# Shaping a nanobody against ribosomal protein bS16

The starting design is a nanobody that rests all three CDR loops against a largely helical face of bS16, a protein of the bacterial small ribosomal subunit. All structures and binding effects described here are computed, with none measured.

Target sequence: MLMIRLRRGGAKQNPVYRVVVSDSRKDTQADYLDQVGFYNPNVEPPEIRLDLEKVEKWQSQGAGVSETVQSLIRKAQQQP

Starting nanobody: QLQLQESGPGLVKPSETLSLTCTVSGGHSVNTIYLWGWIRQPPGKGLEWIGHIGFGGSTSYEPSLENRVTISVDTSKNQFSLKLSSVTAADTAVYYCARSLKRRSFDHRGQGTLVTVSS

Predicted structure:
């Protein structure tokens, strides 16, 4: 039941997100096992940092990937 | 020890559909964040990217082939496939299946299979 998903942080009006591996049955603000990335939507272009090798490793161990993180992965795979 | 193995008919008649399957093995799953794709090399020419399919089913195709190409995944068989419709002699090539982390690149490919389009 591990999931790669966003964990909100930052300021109330200017959220940033960690991309984390956590238990999908628990709140996203609960403890997480690993951080695999970072997403800052408050800048243009949005800052997307993903360790794609870490993501693949956790997937191979059975972790799911949230729909929002799937979108970030697609964008990161298109970056030069 | 990722292994990619192409399979399918080596001879296809003009105007018909070229259909190839890539079997992924060696303890690796097609259902990952990798991009699973096809490239080809016509006789005497360089490698040409055809397209890929990503996690969640998102596809990207070479614009000149876009109207004739379909790439799909069968997770139950750990396979992905290529269909190229309305083939002509210009589609004669060695076809490779491939894996990559980023678009228009690849870190592994199969051994290749020759497909000849001929009457």
């Amino acid at each position: 039941m591990l999931m790669i998903r966003l964990r909100r942080g930052g300021a109330k009006q200017n959220p940033v997100y960690r991309v984390v591996v956590s238990d999908s049955r628990k709140d996203t603000q609960a403890d997480y096992l690993d951080q695999v990335g970072f997403y800052n939507p408050n800048v243009e272009p949005p800052e997307i940092r993903l360790d794609l090798e870490k993501v693949e490793k956790w997937q191979s161990q059975g972790a799911g990937v949230s729909e929002t993180v799937q979108s970030l992965i697609r964008k990161a795979q298109q970056q030069p | 020890q990722l292994q990619l193995q192409e399979s399918g008919p080596g001879l296809v008649k003009p105007s018909e559909t070229l259909s190839l399957t890539c079997t992924v093995s060696g303890g690796h799953s097609v259902n990952t964040i990798y991009l699973w794709g096809w490239i080809r090399q016509p006789p005497g020419k360089g490698l040409e990217w055809i397209g890929h399919i990503g996690f969640g089913g998102s596809t990207s195709y070479e614009p000149s082939l876009e109207n004739r190409v379909t790439i799909s995944v069968d997770t139950s068989k750990n396979q992905f496939s290529l269909k190229l419709s309305s083939v002509t002699a210009a589609d004669t090539a060695v076809y490779y299946c491939a894996r990559s982390l980023k678009r228009r690149s690849f870190d592994h490919r199969g051994q290749g299979t020759l497909v000849t389009v001929s009457s």

Numbering runs sequentially along each chain rather than by an antibody scheme. In CDR1, I33 lies against target V55, E56 and I73, with backbone hydrogen bonds to Q59 and Q77, while Y34 meets target E56 and L35 meets target Q77. In CDR2, F55 covers target V65 and Q70. CDR3 sets L101, K102 and R103 against target L52, Q77 and Q78, respectively.

Each step mutates the working design, meaning the best nanobody so far.

## 1. T32E and I33Q

T32 only grazes target Q59, whereas I33 sits against target V55, E56 and I73. With T32E and I33Q, the nanobody is a far poorer predicted binder and has no reliable pose. A polar glutamine plausibly suits the valine and isoleucine badly, though the glutamate may contribute.

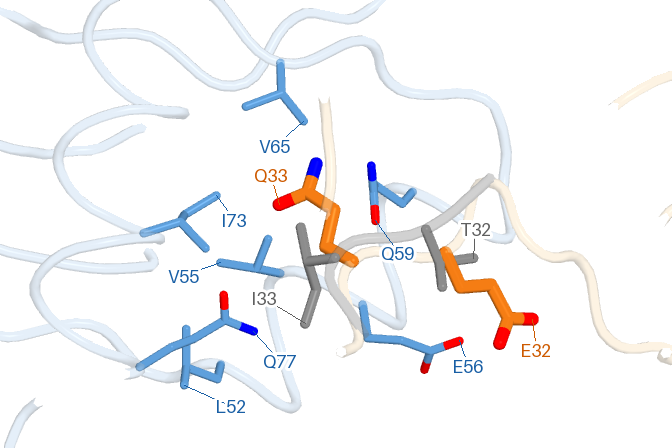
I33Q and T32E are laid onto the earlier pose near target V55, E56, Q59 and I73, with old side chains gray, new ones orange and target residues blue. Dashes in these pictures mark polar contacts in a single prediction; the text goes by what most predictions agree on, which may be fewer bonds.

## 2. T32N, I33H and F55H

This step changes the same CDR1 pair along with F55, which covers target V65 and Q70. The result is a far poorer predicted binder that cannot be placed with confidence. Making two hydrophobic contact residues more polar is a likely cause.

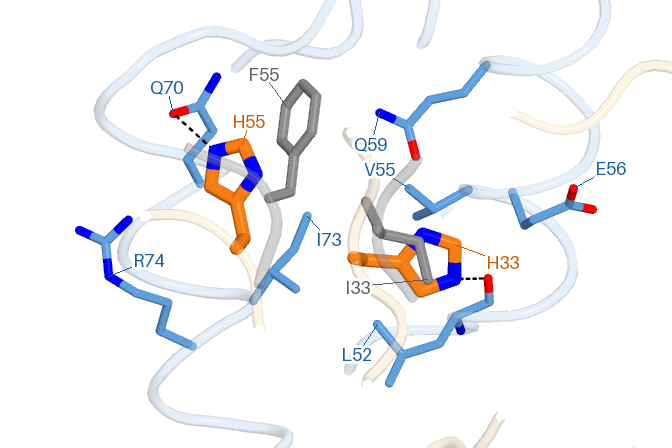
I33H and F55H appear beside target V55, Q70 and I73.

## 3. T32Y and K102Q

T32 brushes target Q59, and K102 leans on target Q77. Mutating both gives a much poorer predicted binder with an uncertain pose. Losing a positive charge near an acidic stretch of the target may matter, but the tyrosine's effect cannot be separated.

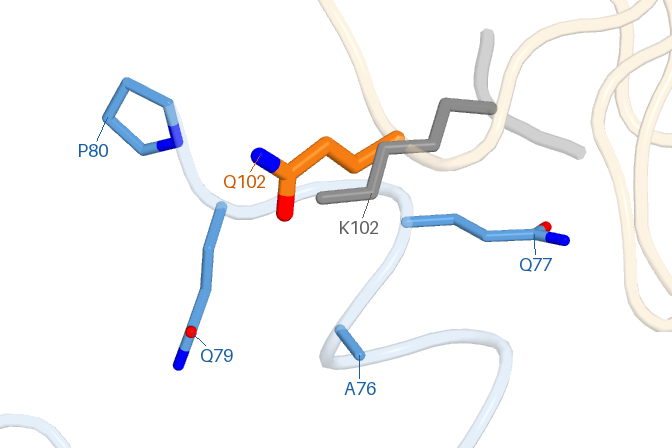
K102Q is shown with target A76, Q77, Q79 and P80.

## 4. Y34F and L35F

Y34 rests on target E56 and L35 on target Q77. With phenylalanine at both, the variant is a far poorer predicted binder. No dependable pose emerges to show whether the missing hydroxyl or the bulkier residue 35 is responsible.

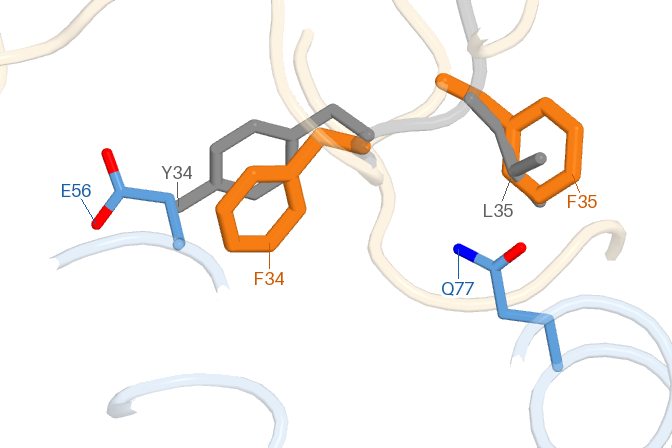
Y34F and L35F are drawn with target E56 and Q77.

## 5. Y34F, G56R and S58I

Y34 contacts target E56, while G56 and S58 lightly touch target Q70 and R74, respectively. This combination is a far poorer predicted binder, lacking a settled pose. Y34F again comes under suspicion, although the new arginine could also repel target R74.

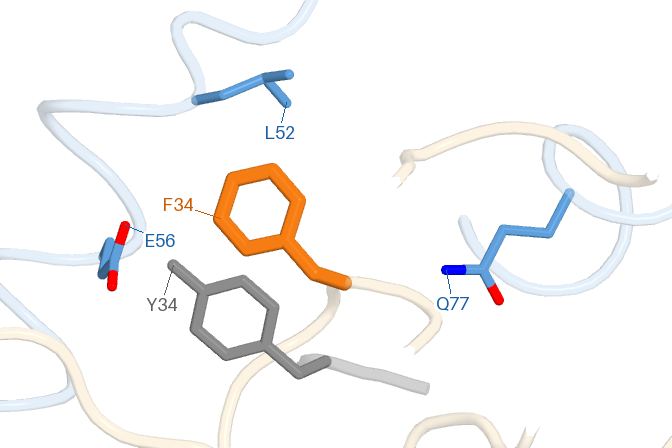
Y34F is seen near target L52, E56 and Q77.

## 6. T32S, G56D and K102R

T32 and G56 skim target Q59 and Q70, and K102 lies along target Q77. Together the mutations make a better predicted binder, which becomes the working design.

R102 reaches target L52 and forms a salt bridge with target E53, while D56 pairs with target R74. S32 remains marginal, and F55 trades target V65 for I73. Complementary charges or arginine's added packing could explain the gain, but no mutation is tested alone.

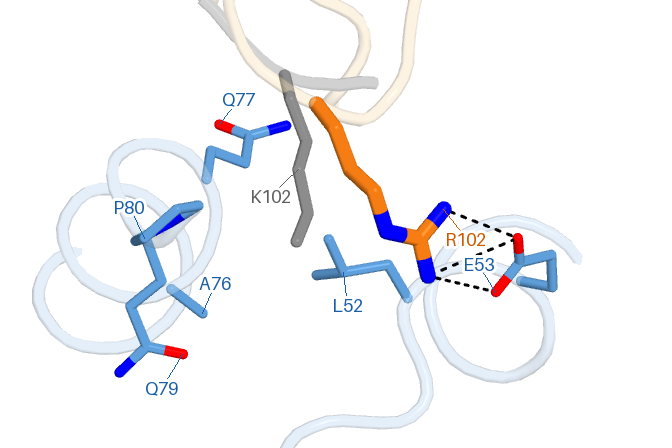
K102R is shown among target L52, E53, A76 and Q77.

## 7. L35Y and G54N

L35 touches target Q77, and G54 has no lasting contact. The mutated nanobody is a far poorer predicted binder. Y35 still meets target Q77 and N54 hydrogen bonds to it, while R102 swaps its bridge to target E53 for a bond to the A76 backbone. These contacts do not explain so large a drop.

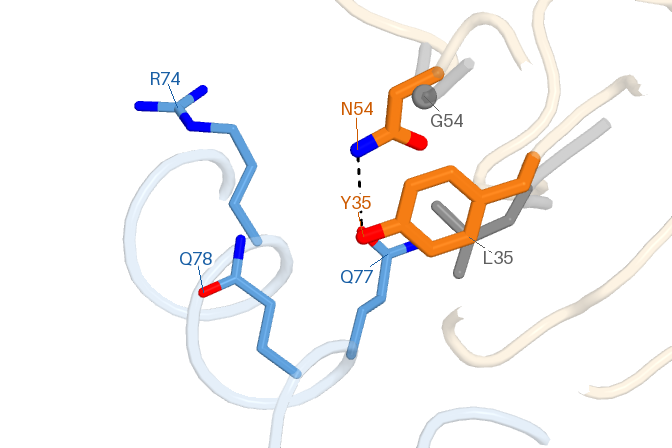
L35Y and G54N appear with target R74, Q77 and Q78.

## 8. D56K, L101I and R102Y

D56 and R102 pair with target R74 and E53, and L101 lies against target L52 and E53. Replacing all three yields a much poorer predicted binder with no trustworthy pose. Neither salt bridge remains chemically possible, and isoleucine's branching may also fit less well.

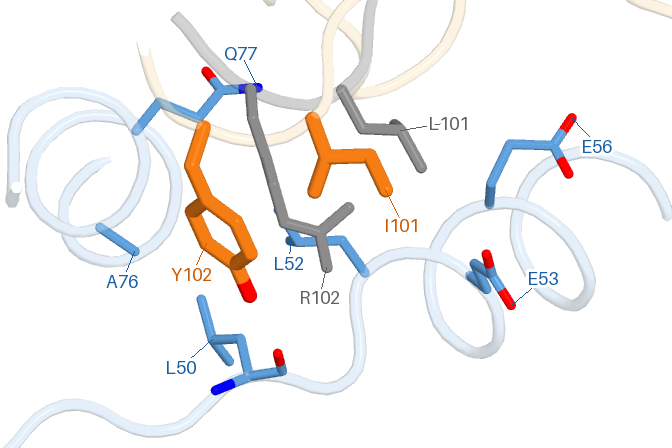
L101I and R102Y are drawn near target L52, E53 and Q77.

## 9. S32R and L35R

S32 just reaches target Q59, and L35 rests on target Q77. The double arginine variant is a poorer predicted binder, even though R32 bridges to target E56 and lies along Q59 and S60. R35 still contacts target Q77, so the cost may come from partly burying its charge.

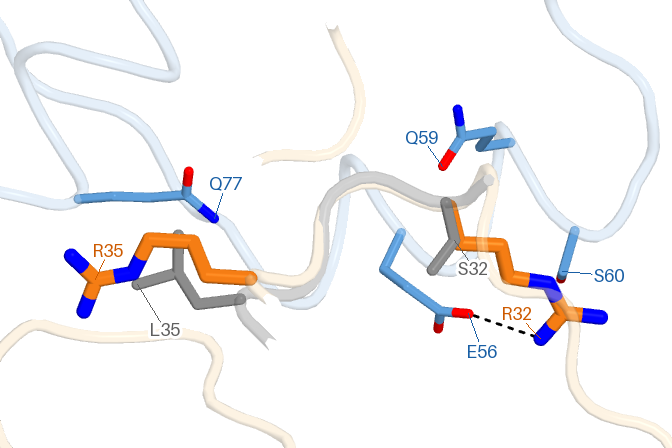
S32R and L35R are shown with target E56, Q59, S60 and Q77.

## 10. N31V and R103H

N31 grazes target Q59, while R103 touches target Q78 and bonds backbone to backbone with Q77. The variant is a comparable predicted binder, so the working design stands. V31 has no stable contact, and H103 keeps the backbone bond while adding a hydrogen bond to target Q78. The main chain may be what counts at 103.

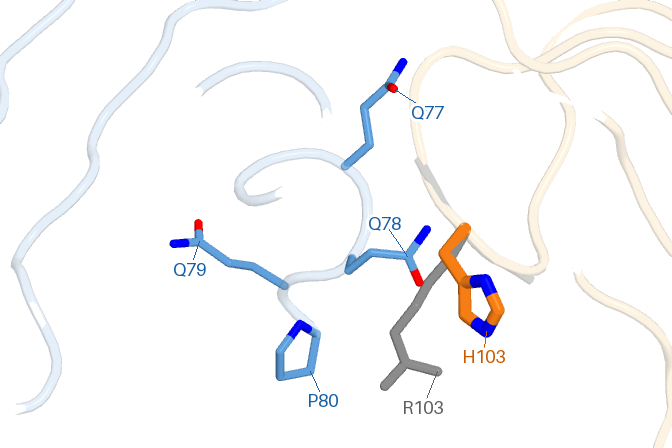
R103H appears beside target Q77, Q78, Q79 and P80.

## 11. D56G and R102G

D56 pairs with target R74, and R102 engages target L52 and E53. Glycine at both produces a far poorer predicted binder whose placement is unclear. Since the starting design docks with G56, the likelier cause is R102G, which removes a contacting side chain and may loosen CDR3.

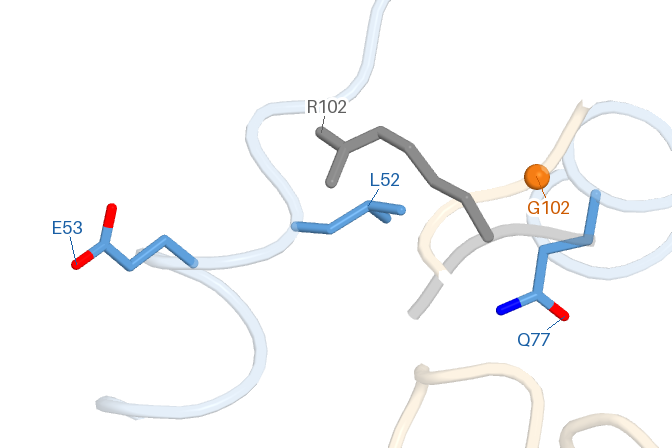
R102G is seen with target L52, E53 and Q77.

## 12. F55Y and R102Y

F55 covers target Q70 and I73, while R102 meets target L52 and E53. Two tyrosines here make a poorer predicted binder. Y55 contacts target V65 and Q70 and hydrogen bonds to Q59. Y102 retains target L52 but loses the salt bridge, suggesting that a ring replaces only part of what arginine offers.

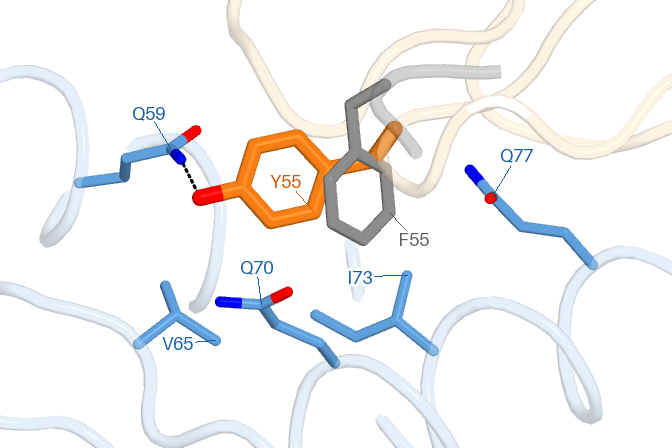
F55Y is shown among target Q59, V65, Q70 and I73.

## 13. S29R and L101F

S29 has no regular partner, while L101 touches target L52 and E53 and makes a backbone hydrogen bond to Q77. This pair gives a better predicted binder and is carried forward.

F101 nestles among target L52, I73, A76 and Q77, whereas R29 only brushes target E56. Nearby, H28 gains a hydrogen bond to target E56, I33 leaves that residue, and Y34 reaches target L52. R102 exchanges target E53 for the A76 backbone. The larger ring probably fills a hydrophobic patch more fully, though R29 may help electrostatically.

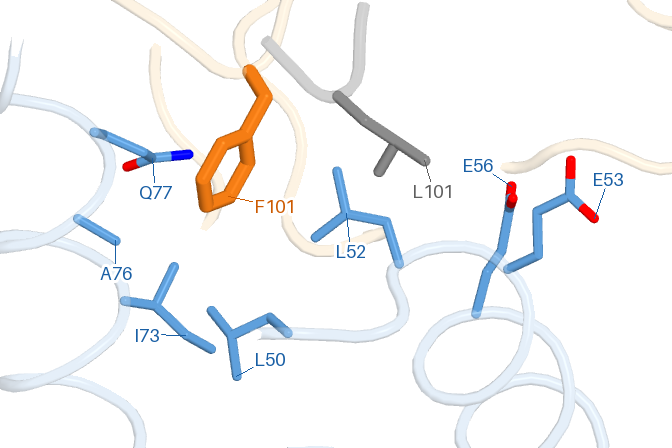
L101F is drawn with target L52, I73, A76 and Q77.

## 14. F101D and R102A

F101 occupies the patch around target L52, I73 and A76, and R102 bonds to the target backbone at A76 and Q79. The variant is a far poorer predicted binder, without a credible pose. Aspartate would put charge on a nonpolar surface, and alanine's side chain cannot hydrogen bond, so both may hurt.

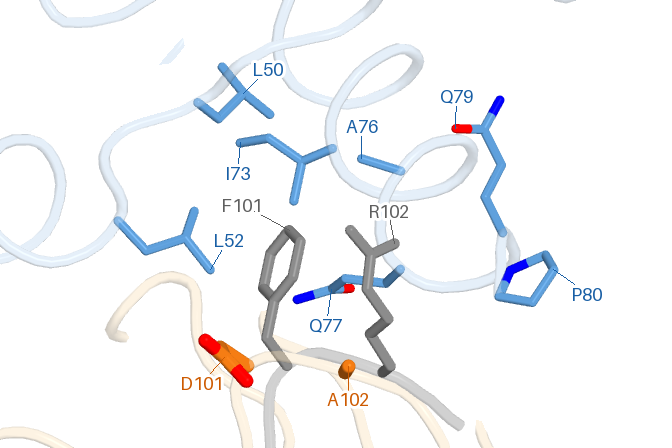
F101D and R102A appear near target L52, I73, A76 and Q79.

## 15. F55Y and D56G

F55 lies on target Q70 and I73, and D56 bridges to target R74. The outcome is a better predicted binder and the new working design. Y55 settles on target V65 and Q70, while G56 makes no persistent contact.

The salt bridge thus seems dispensable, perhaps because glycine lets the loop seat its ring more comfortably. This also points to R102Y as the liability in step 12, although the backgrounds differ.

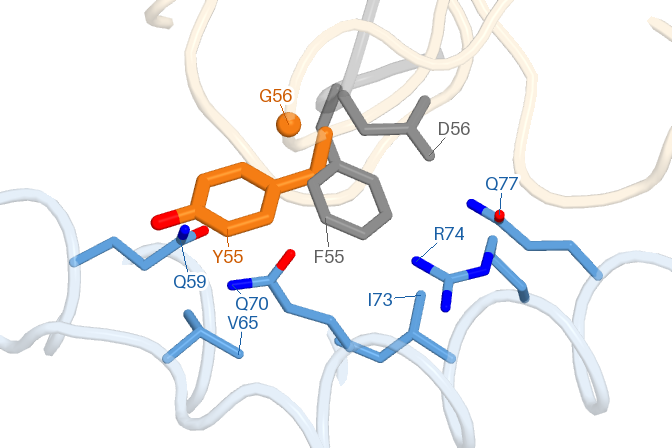
F55Y and D56G are shown with target V65, Q70, I73 and R74.

## 16. H28Y, F101L and R104N

H28 hydrogen bonds to target E56, F101 spans target L52, I73, A76 and Q77, and R104 has no consistent contact. Changing them gives a far poorer predicted binder with a shifted pose. Y28 and N104 hold no contacts, L101 retreats to target L52 and E53, and R102 returns to target E53. This reversal of step 13 supports a role for the phenylalanine without isolating it.

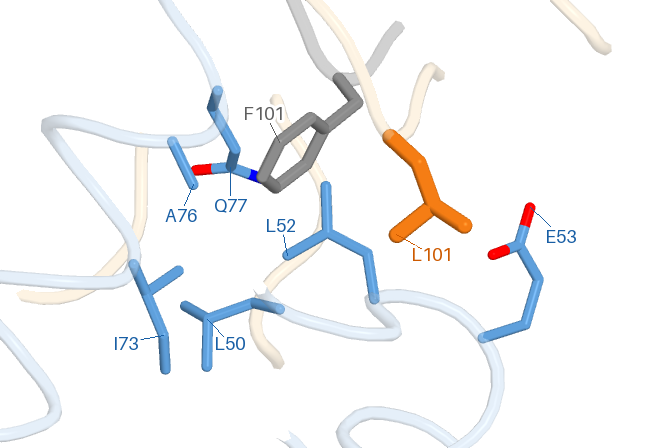
F101L is seen beside target L52, E53, I73 and A76.

## 17. H28Y and S58I

H28 bonds to target E56, and S58 skims target R74. With larger residues at both, the nanobody is a poorer predicted binder. Y28 lies against target E56 without the hydrogen bond, and I58 against target R74. Covering charged residues with nonpolar bulk may be unfavorable.

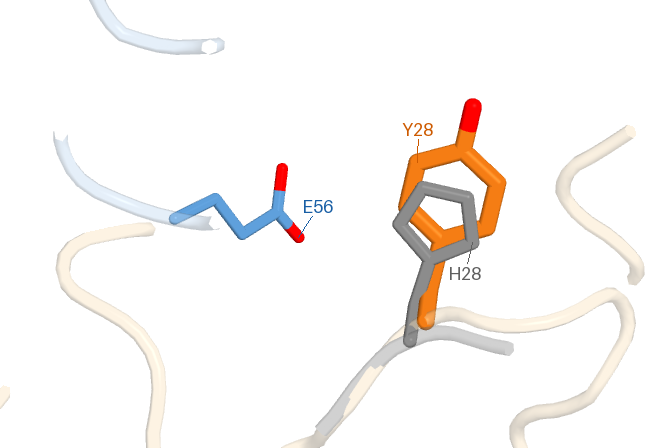
H28Y is drawn next to target E56.

## 18. R29T and I33T

R29 grazes target E56, and I33 presses on target V55 and I73. The double threonine variant is a far poorer predicted binder. T33 keeps both hydrophobic neighbors and hydrogen bonds to target E56, but T29 is disengaged, Y55 loses target V65 and F101 loses target I73. In line with steps 1 and 2, a polar residue 33 seems to undermine the hydrophobic center.

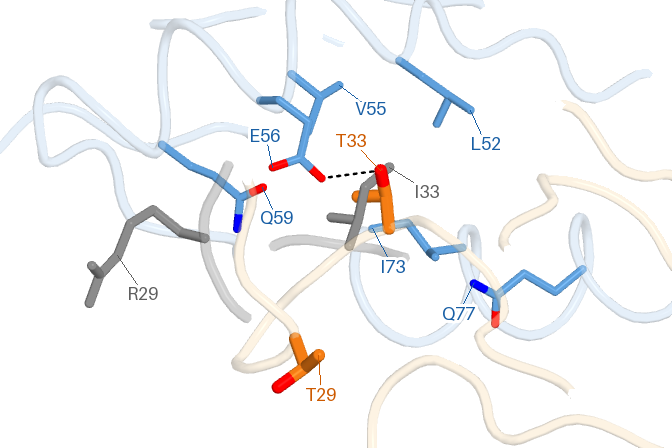
I33T and R29T appear with target V55, E56, Q59 and I73.

## 19. H28G and R103S

H28 bonds to target E56, while R103 contacts target Q78 and the Q77 backbone. Trimming both leaves an about equally good predicted binder, and the working design is kept. The contacts with target E56 and Q78 vanish, yet S103 preserves the backbone bond, suggesting that neither original side chain contributes much.

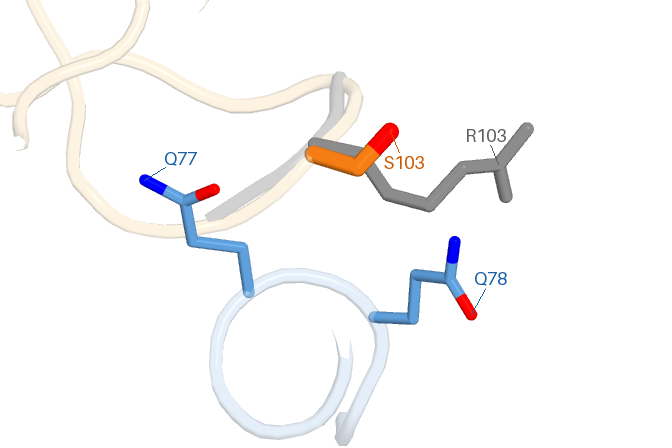
R103S is shown beside target Q77 and Q78.

## The resulting design

The best design overall comes from step 15 and differs from the start by S29R, T32S, F55Y, L101F and K102R. It is a far better predicted binder than the start, with a moderately confident modelled interface.

Final nanobody: QLQLQESGPGLVKPSETLSLTCTVSGGHRVNSIYLWGWIRQPPGKGLEWIGHIGYGGSTSYEPSLENRVTISVDTSKNQFSLKLSSVTAADTAVYYCARSFRRRSFDHRGQGTLVTVSS

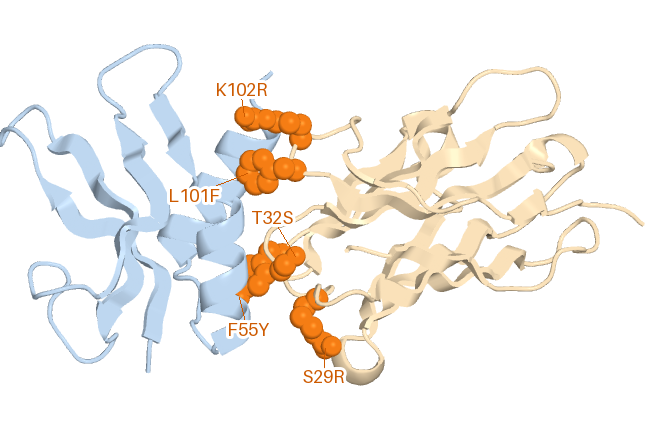
The whole complex shows the target in pale blue and the nanobody in pale orange, with side chains that differ from the start as orange spheres.

## What bS16 wants from a binder

The predictions favor a hydrophobic center, with I33 on target V55 and I73, and F101 among target L52, I73 and A76. Around it they favor Y34 on target L52, L35 on target Q77, and an aromatic residue 55 over target V65 and Q70, best as tyrosine beside G56. Arginine suits position 102, where it can bond to the target backbone. Position 103 holds target Q77 through its main chain and tolerates varied side chains.

The predictions disfavor polar residues at 33, a negative charge at 101, larger residues at 35, and replacing the basic residue at 102. Because the mutations come in groups, each preference is an inference. Extra salt bridges or hydrogen bonds at the rim do not reliably improve predicted binding.